# Side-chain edits in a minibinder against a DOMON-like protein

The site on this DOMON-like domain-containing protein from Pseudomonadota posed a mixed chemical problem. Aromatic and aliphatic side chains lay among acidic and basic groups and proline-rich loops, so a binder had to cover nonpolar surface while accommodating charges of both signs. All structures and binding outcomes here were computational predictions, and none came from an assay.

Target sequence: MTCWPLRPHPATPGTAVHRLDVSLADAPDGWRLSYRLVGALHALRLPAPAEHPGPTDGLWRHTCFEAFVGTAGHPRYREFNFSPSGDWAAYAFSAERQRDPAAPTGPAPRIACAHDARTLTLDVWLPADALPATGGLLGLSAVVETTDGTLSYWALAHPRAQPDFHHPAGWTARVPDNRRP

Starting binder sequence: PPPRTAAELRELIKQLQKAIREKGDAATPEDEKEFQKRMNELFLELAEAMEREAEASGKGSGKSKQ

Predicted structure:
């Protein structure tokens, strides 16, 4: 199991959030990503649980947890968005910000979200083939909305002056070379 | 006119984020591209303002001149 802190982009300090970290662990049928946010949750705007969670566009307009999955030296990548509502999105890209809607995006993730006054935990179960078996790069990020509607942008690294989760220089985590069936 | 301050630019970014949210699902793909362009421009200007204000405090001036 590996754990990384996410950092706020310098332009969006996100003072209601004390800590945001993400862990990746092996699971029997694939992988578990766990996002943990500690802060003044009453100052955050969290999407309510959806009655029928499913694939949904535009989740990043509100509090949303994200994973970018690429392979070193290759332009193709995938983006996953996970909402506290249980809604999700998966996108394939042929190159930076170039959507490839015909490419398969894989099976639906399973999401569980729980929170109290200070801690939000969002667990995501991904199938084994959601991450590359070898050479995988992982960009981990989040958009956090406060009650005044301001967004802060959190990621492993911020390689540009603007928040930019699609930039591969920010995908500083490595997918473990495992899954030897 | 003098360059905009970091505080002014953060407020403009907040107003744009609010406008994007209010448009919601009514936004066309062209609207979304324009929003992204404007947001990127504001963040780049904000980075410049933050650097000027750090230089004015004397803390970052020596490093920013390389």
């Amino acid at each position: 199991m590996t754990c990384w802190p996410l950092r706020p982009h310098p332009a969006t300090p996100g003072t209601a959030v004390h800590r945001l970290d993400v862990s990746l662990a092996d699971a029997p049928d694939g992988w578990r990503l766990s996002y943990r946010l500690v802060g003044a949750l009453h100052a955050l705007r969290l999407p309510a649980p959806a009655e029928h969670p499913g694939p949904t566009d535009g989740l990043w307009r509100h509090t949303c947890f994200e994973a970018f999955v690429g392979t070193a030296g290759h332009p193709r990548y995938r983006e996953f968005n996970f909402s506290p509502s249980g809604d999700w999105a998966a996108y394939a890209f042929s190159a930076e910000r170039q959507r490839d809607p015909a490419a398969p995006t894989g099976p639906a993730p399973r999401i569980a979200c729980a929170h109290d006054a200070r801690t939000l935990t969002l667990d995501v179960w991904l199938p084994a083939d959601a991450l590359p078996a070898t050479g995988g790069l992982l960009g981990l990020s989040a958009v956090v909305e406060t009650t005044d509607g301001t967004l802060s942008y959190w990621a492993l690294a911020h390689p540009r002056a603007q928040p930019d989760f699609h930039h591969p220089a920010g995908w500083t985590a490595r997918v473990p070379d495992n899954r030897r069936p | 006119p003098p360059p905009r301050t970091a505080a002014e630019l953060r407020e403009l970014i907040k107003q744009l984020q609010k406008a994007i949210r209010e448009k919601g699902d009514a936004a066309t793909p062209e609207d979304e591209k324009e929003f992204q362009k404007r947001m990127n421009e504001l963040f780049l200007e904000l980075a410049e303002a933050m650097e000027r204000e750090a230089e004015a405090s004397g803390k970052g001036s020596g490093k920013s001149k390389q």

The 66-residue minibinder presented two helices. The first reached target residues A11, W60, H62, E145, D148, G149 and L151, and the second lay against P10, A11, T12, Q162 and P163. Each candidate was made from, and compared with, the best design so far, termed the template.

Candidate 1. R10L and L44M were applied together. Binder R10, in the first helix, had rested on target A11, while L44, in the second, had grazed target A161 and Q162. The pair was predicted to weaken the interaction and was dropped. No reliable pose emerged, and the loss could not be assigned to either edit.

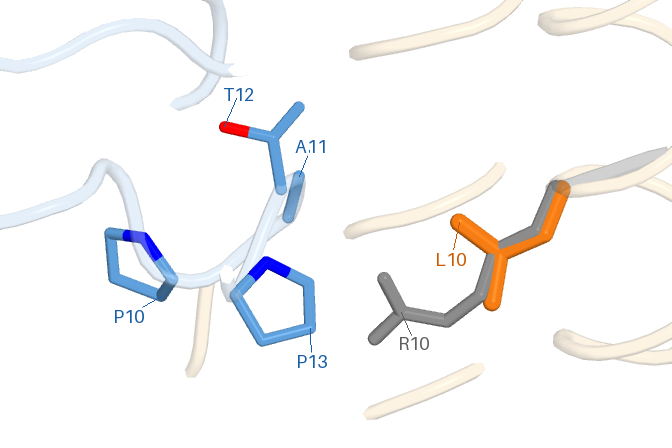
R10L, with the candidate overlaid on the earlier pose near target P10, A11, T12 and P13 (old side chain gray, new one orange, target residues blue). The close-ups each come from a single predicted structure, whose polar contacts are dashed; a bond that most other predictions lack is treated as absent in the text.

Candidate 2. R10V was combined with Q17E, both in the first helix. Binder R10 had touched target A11, and Q17 had lain against target L151. These edits made for a worse predicted binder and were discarded. The pose was again uncertain. Both candidates so far had removed R10, suggesting a role for the arginine, although neither isolated it.

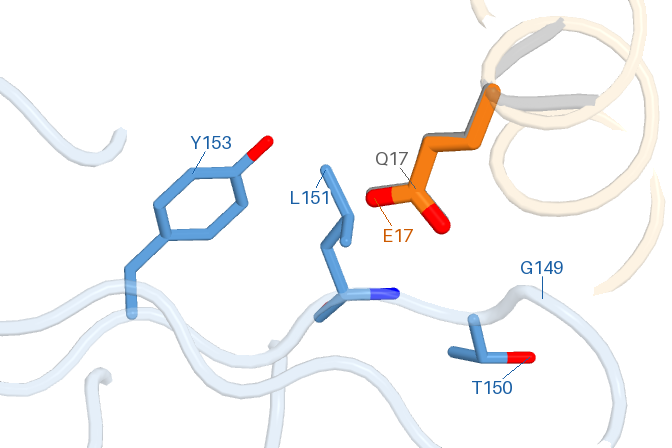
Q17E, with the candidate overlaid on the earlier pose near target G149, T150, L151 and Y153.

Candidate 3. Q17H alone replaced the binder glutamine beside target L151. Predicted binding moved upward, and this candidate became the template. H17 kept the L151 contact. Elsewhere, binder E32 and F35 reached target W60 and binder F43 reached Y153, while binder M50 left P10. The flat imidazole ring may have fitted against the leucine better than a flexible amide while remaining able to form hydrogen bonds.

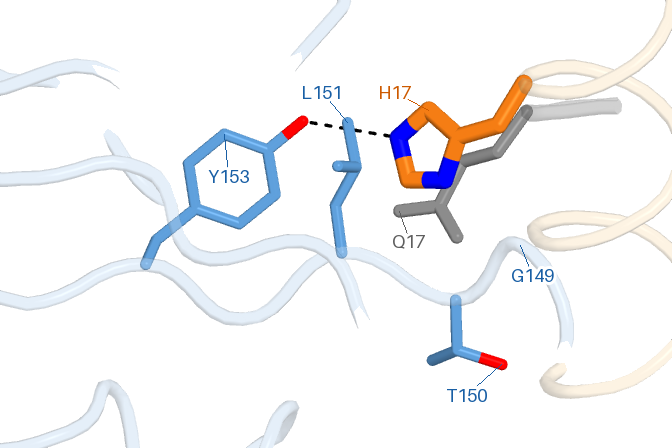
Q17H beside target G149, T150, L151 and Y153.

Candidate 4. R21E reversed a charge in the first helix, where binder R21 had contacted target H62 and formed a salt bridge with E145. The edit left the predicted interaction essentially alone and was not retained. E21 still met H62 but placed a negative charge near E145, and binder E32 lost contact with W60. Tolerance of this reversal suggested that the salt bridge had contributed little net benefit.

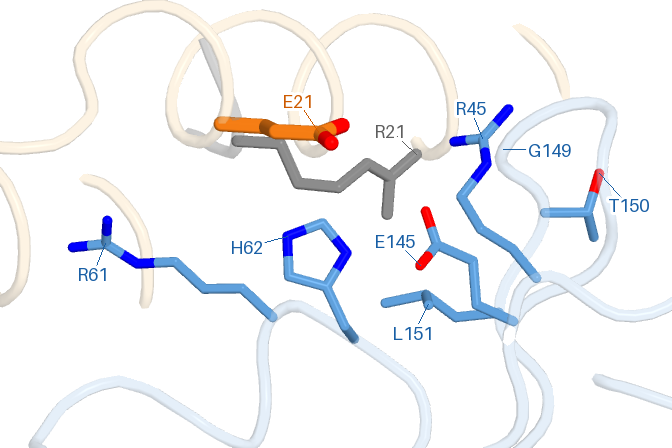
R21E among target R45, R61, H62, E145, G149, T150 and L151.

Candidate 5. K14E and R21Q changed two basic residues of the first helix. Binder K14 had lain against target D148 and formed a salt bridge with it, while R21 had engaged H62 and E145. Together they made for a far worse predicted binder, and the template stood. No dependable pose was obtained. Since position 21 had tolerated glutamate, repulsion between binder E14 and target D148 was a plausible cause, but the edits were not separated.

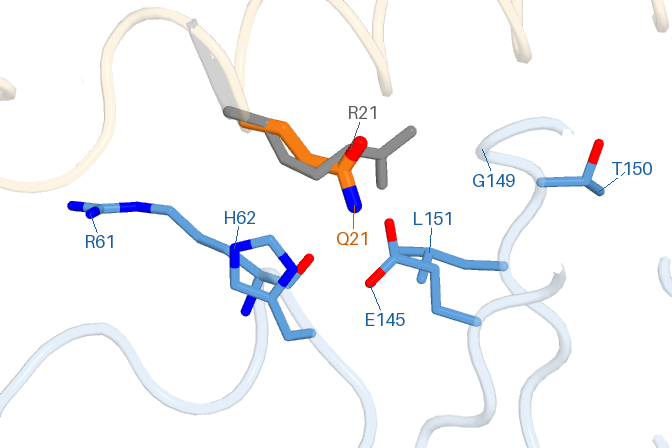
R21Q, with the candidate overlaid on the earlier pose near target R61, H62, E145, G149, T150 and L151.

Candidate 6. R21V put a small, branched side chain in place of the binder arginine that met target H62 and E145. Predicted binding rose sharply, and the edit was carried forward. V21 kept the H62 contact without the salt bridge. Binder I20 gained contact with target R61, binder D25 formed a salt bridge with R61, and binder Q36 hydrogen-bonded to target R97, while E32 and F35 left W60. A compact nonpolar group probably suited the surface by H62 better than the longer polar ones tried.

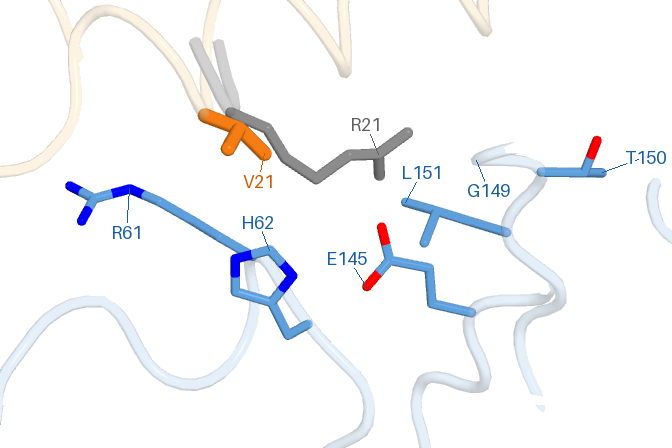
R21V among target R61, H62, E145, G149, T150 and L151.

Candidate 7. E32D and F35Y were introduced in the second helix. Binder E32 had formed a salt bridge with target R61, and F35 had no persistent target contact. The pair was predicted to strengthen the interaction, and both edits entered the template. D32 preserved the salt bridge, both new residues lay against target W60, and binder A47 reached A161. The binder's I20–W60, D25–R61 and Q36–R97 contacts to the target disappeared. Better coverage of the tryptophan may have outweighed those losses, though neither edit could be credited alone.

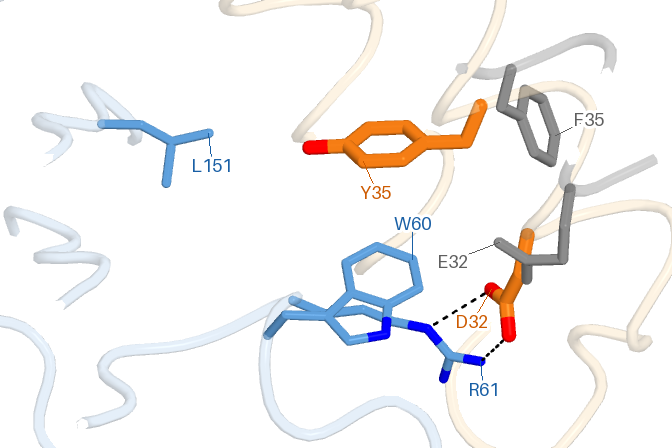
E32D and F35Y beside target W60, R61 and L151.

Candidate 8. L12A shortened a first-helix binder residue that had no lasting contact with the target. It made for a roughly unchanged predicted binder and was set aside. The alanine also stayed clear of the target, consistent with a position outside the interface.

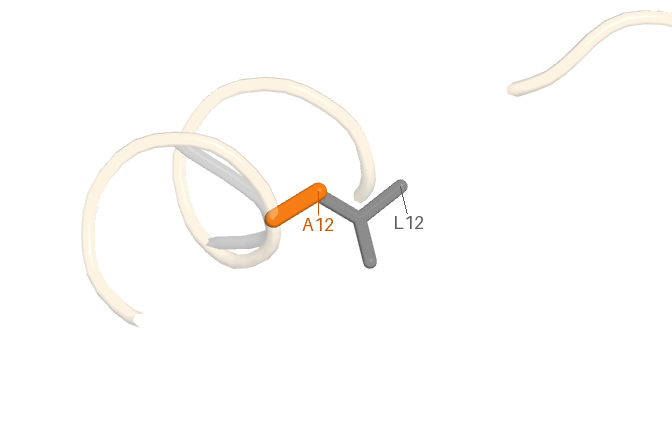
L12A, with no target residue close enough to be drawn.

Candidate 9. N40D exchanged an amide for a carboxylate in the second helix, where binder N40 had hydrogen-bonded to target Q162. Predicted binding showed no clear movement, so N40 stayed. D40 only brushed Q162 and P163. The lost hydrogen bond had apparently been worth little, as is common where water can compete.

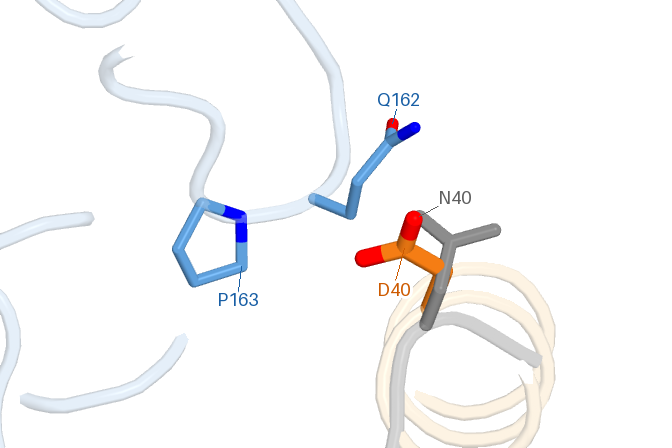
N40D beside target Q162 and P163.

Candidate 10. G24S was paired with L46A. Binder G24, in the loop between the helices, had hydrogen-bonded through its backbone to target R61, and L46, in the second helix, had covered A11. The combination was predicted to weaken the interaction and was dropped. S24 kept the backbone bond and binder N40 settled against Q162, but A46 no longer reached the target, and binder R10 lost its hydrogen bond to the A11 backbone. Reduced contact around A11 was a likely cause, although a cost of replacing the flexible glycine could not be excluded.

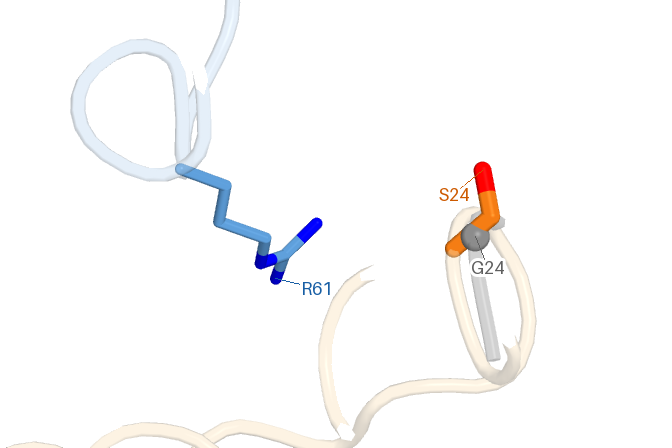
G24S beside target R61.

Candidate 11. I20K introduced a positive charge in the first helix, where binder I20 had only skimmed target R61. This made for a far worse predicted binder, and the template was kept. K20 lay against both W60 and R61. The added contact probably came at the price of crowding a charged amine against a positive arginine.

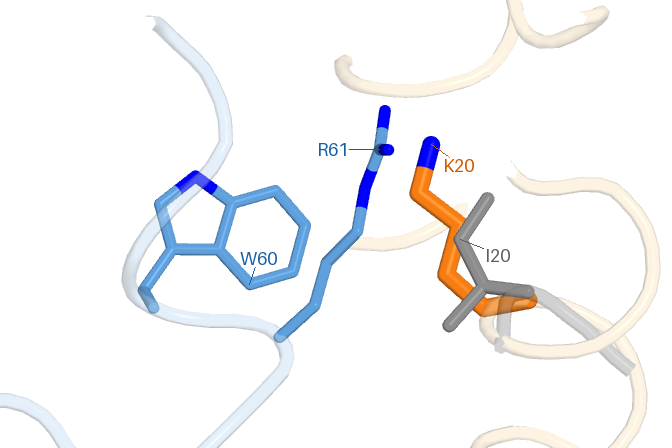
I20K beside target W60 and R61.

Candidate 12. I20M replaced the same binder isoleucine, at the edge of target R61, with an unbranched neutral residue. Predicted binding stayed about level, and the edit was not adopted. M20 rested against R61. Because this long side chain was tolerated, the lysine's penalty more likely arose from charge than from length.

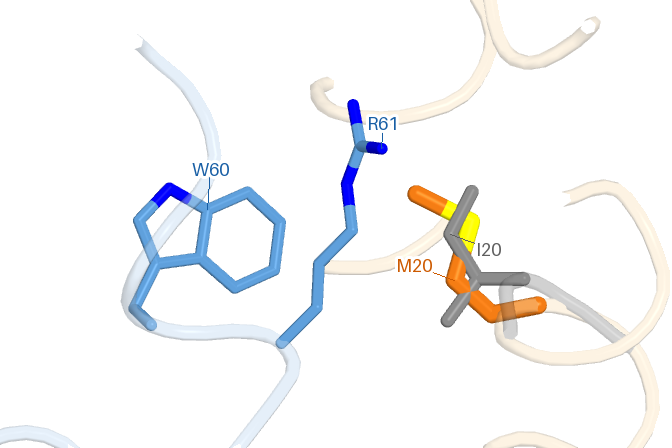
I20M beside target W60 and R61.

Candidate 13. S61K altered a loop residue near the binder's C-terminus that had no regular target contact. It left the predicted interaction much as it was and was not kept. Binder K61 likewise made no stable contact, so its charge presumably had little to act on.

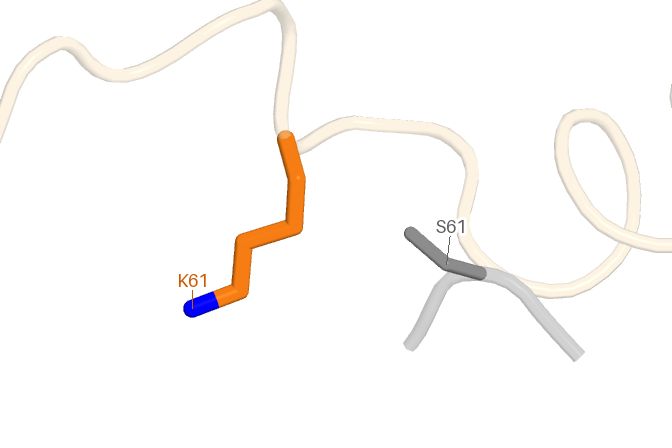
S61K, with the old binder overlaid on the new pose and no target residue close enough to be drawn.

Candidate 14. L44N placed a polar amide in the second helix, where binder L44 had lain against target Q162. The edit made for a worse predicted binder and was discarded. N44 still touched Q162, so the contacts did not explain the decline. Asparagine's lower helix propensity and smaller nonpolar surface were possible causes.

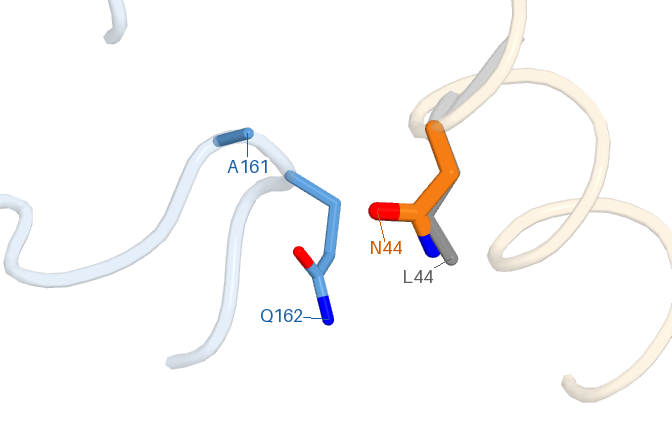
L44N beside target A161 and Q162.

Candidate 15. K14Y put an aromatic ring in the first helix, where binder K14 had by then come to rest on target G149. Predicted binding moved in neither direction to any clear extent, and K14 remained. Y14 kept the G149 contact, suggesting that this template did not need a positive charge there.

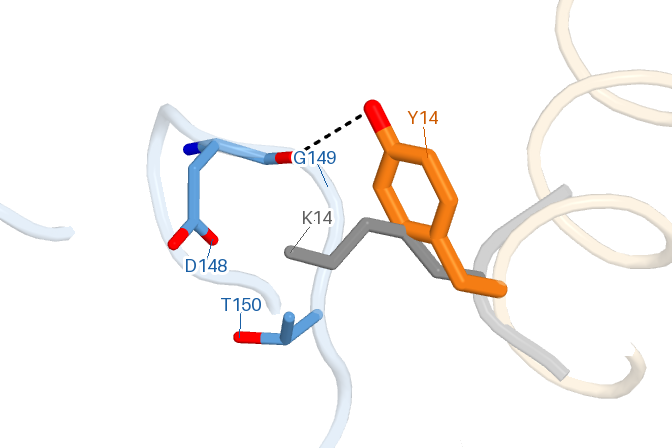
K14Y beside target D148, G149 and T150.

The best design overall was candidate 7, which carried Q17H, R21V, E32D and F35Y. It had a confidently modelled interface and was predicted to bind far better than the starting design.

Final binder sequence: PPPRTAAELRELIKQLHKAIVEKGDAATPEDDKEYQKRMNELFLELAEAMEREAEASGKGSGKSKQ

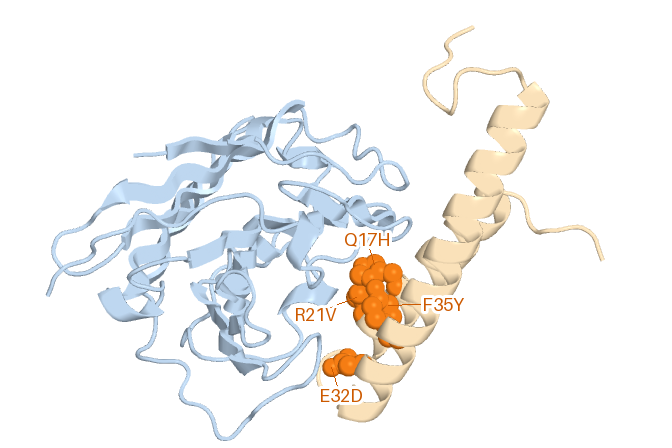
The whole final complex, with the target pale blue, the binder pale orange and the side chains that differ from the start shown as orange spheres.

On the binder's first helix, the predictions favored histidine at 17 and a compact nonpolar residue at 21. In the final model, H17 lay against target L151 and R61 and hydrogen-bonded to E145 and the R61 backbone, while V21 met H62. On the second helix, they favored a short acid at 32 together with tyrosine at 35, both against target W60, with the acid also pairing with R61.

The rest of the modelled interface was inherited from the starting sequence. Binder F43 spanned target A11, T12, Y153, Q162 and P163, with L46 and M50 on A11, L44 on Q162 and A47 on A161, supporting a largely nonpolar face. Binder R10 hydrogen-bonded to the A11 backbone, and the G24 backbone to R61. Binder positions 12, 40 and 61 tolerated the edits tried, as did 14 with tyrosine and 20 with methionine.

The predictions argued most clearly against lysine at binder position 20, beside target R61, and also against asparagine at 44. With less certainty, because these edits came in pairs, they disfavored replacing R10, placing an acid at 14 or 17, and trimming L46.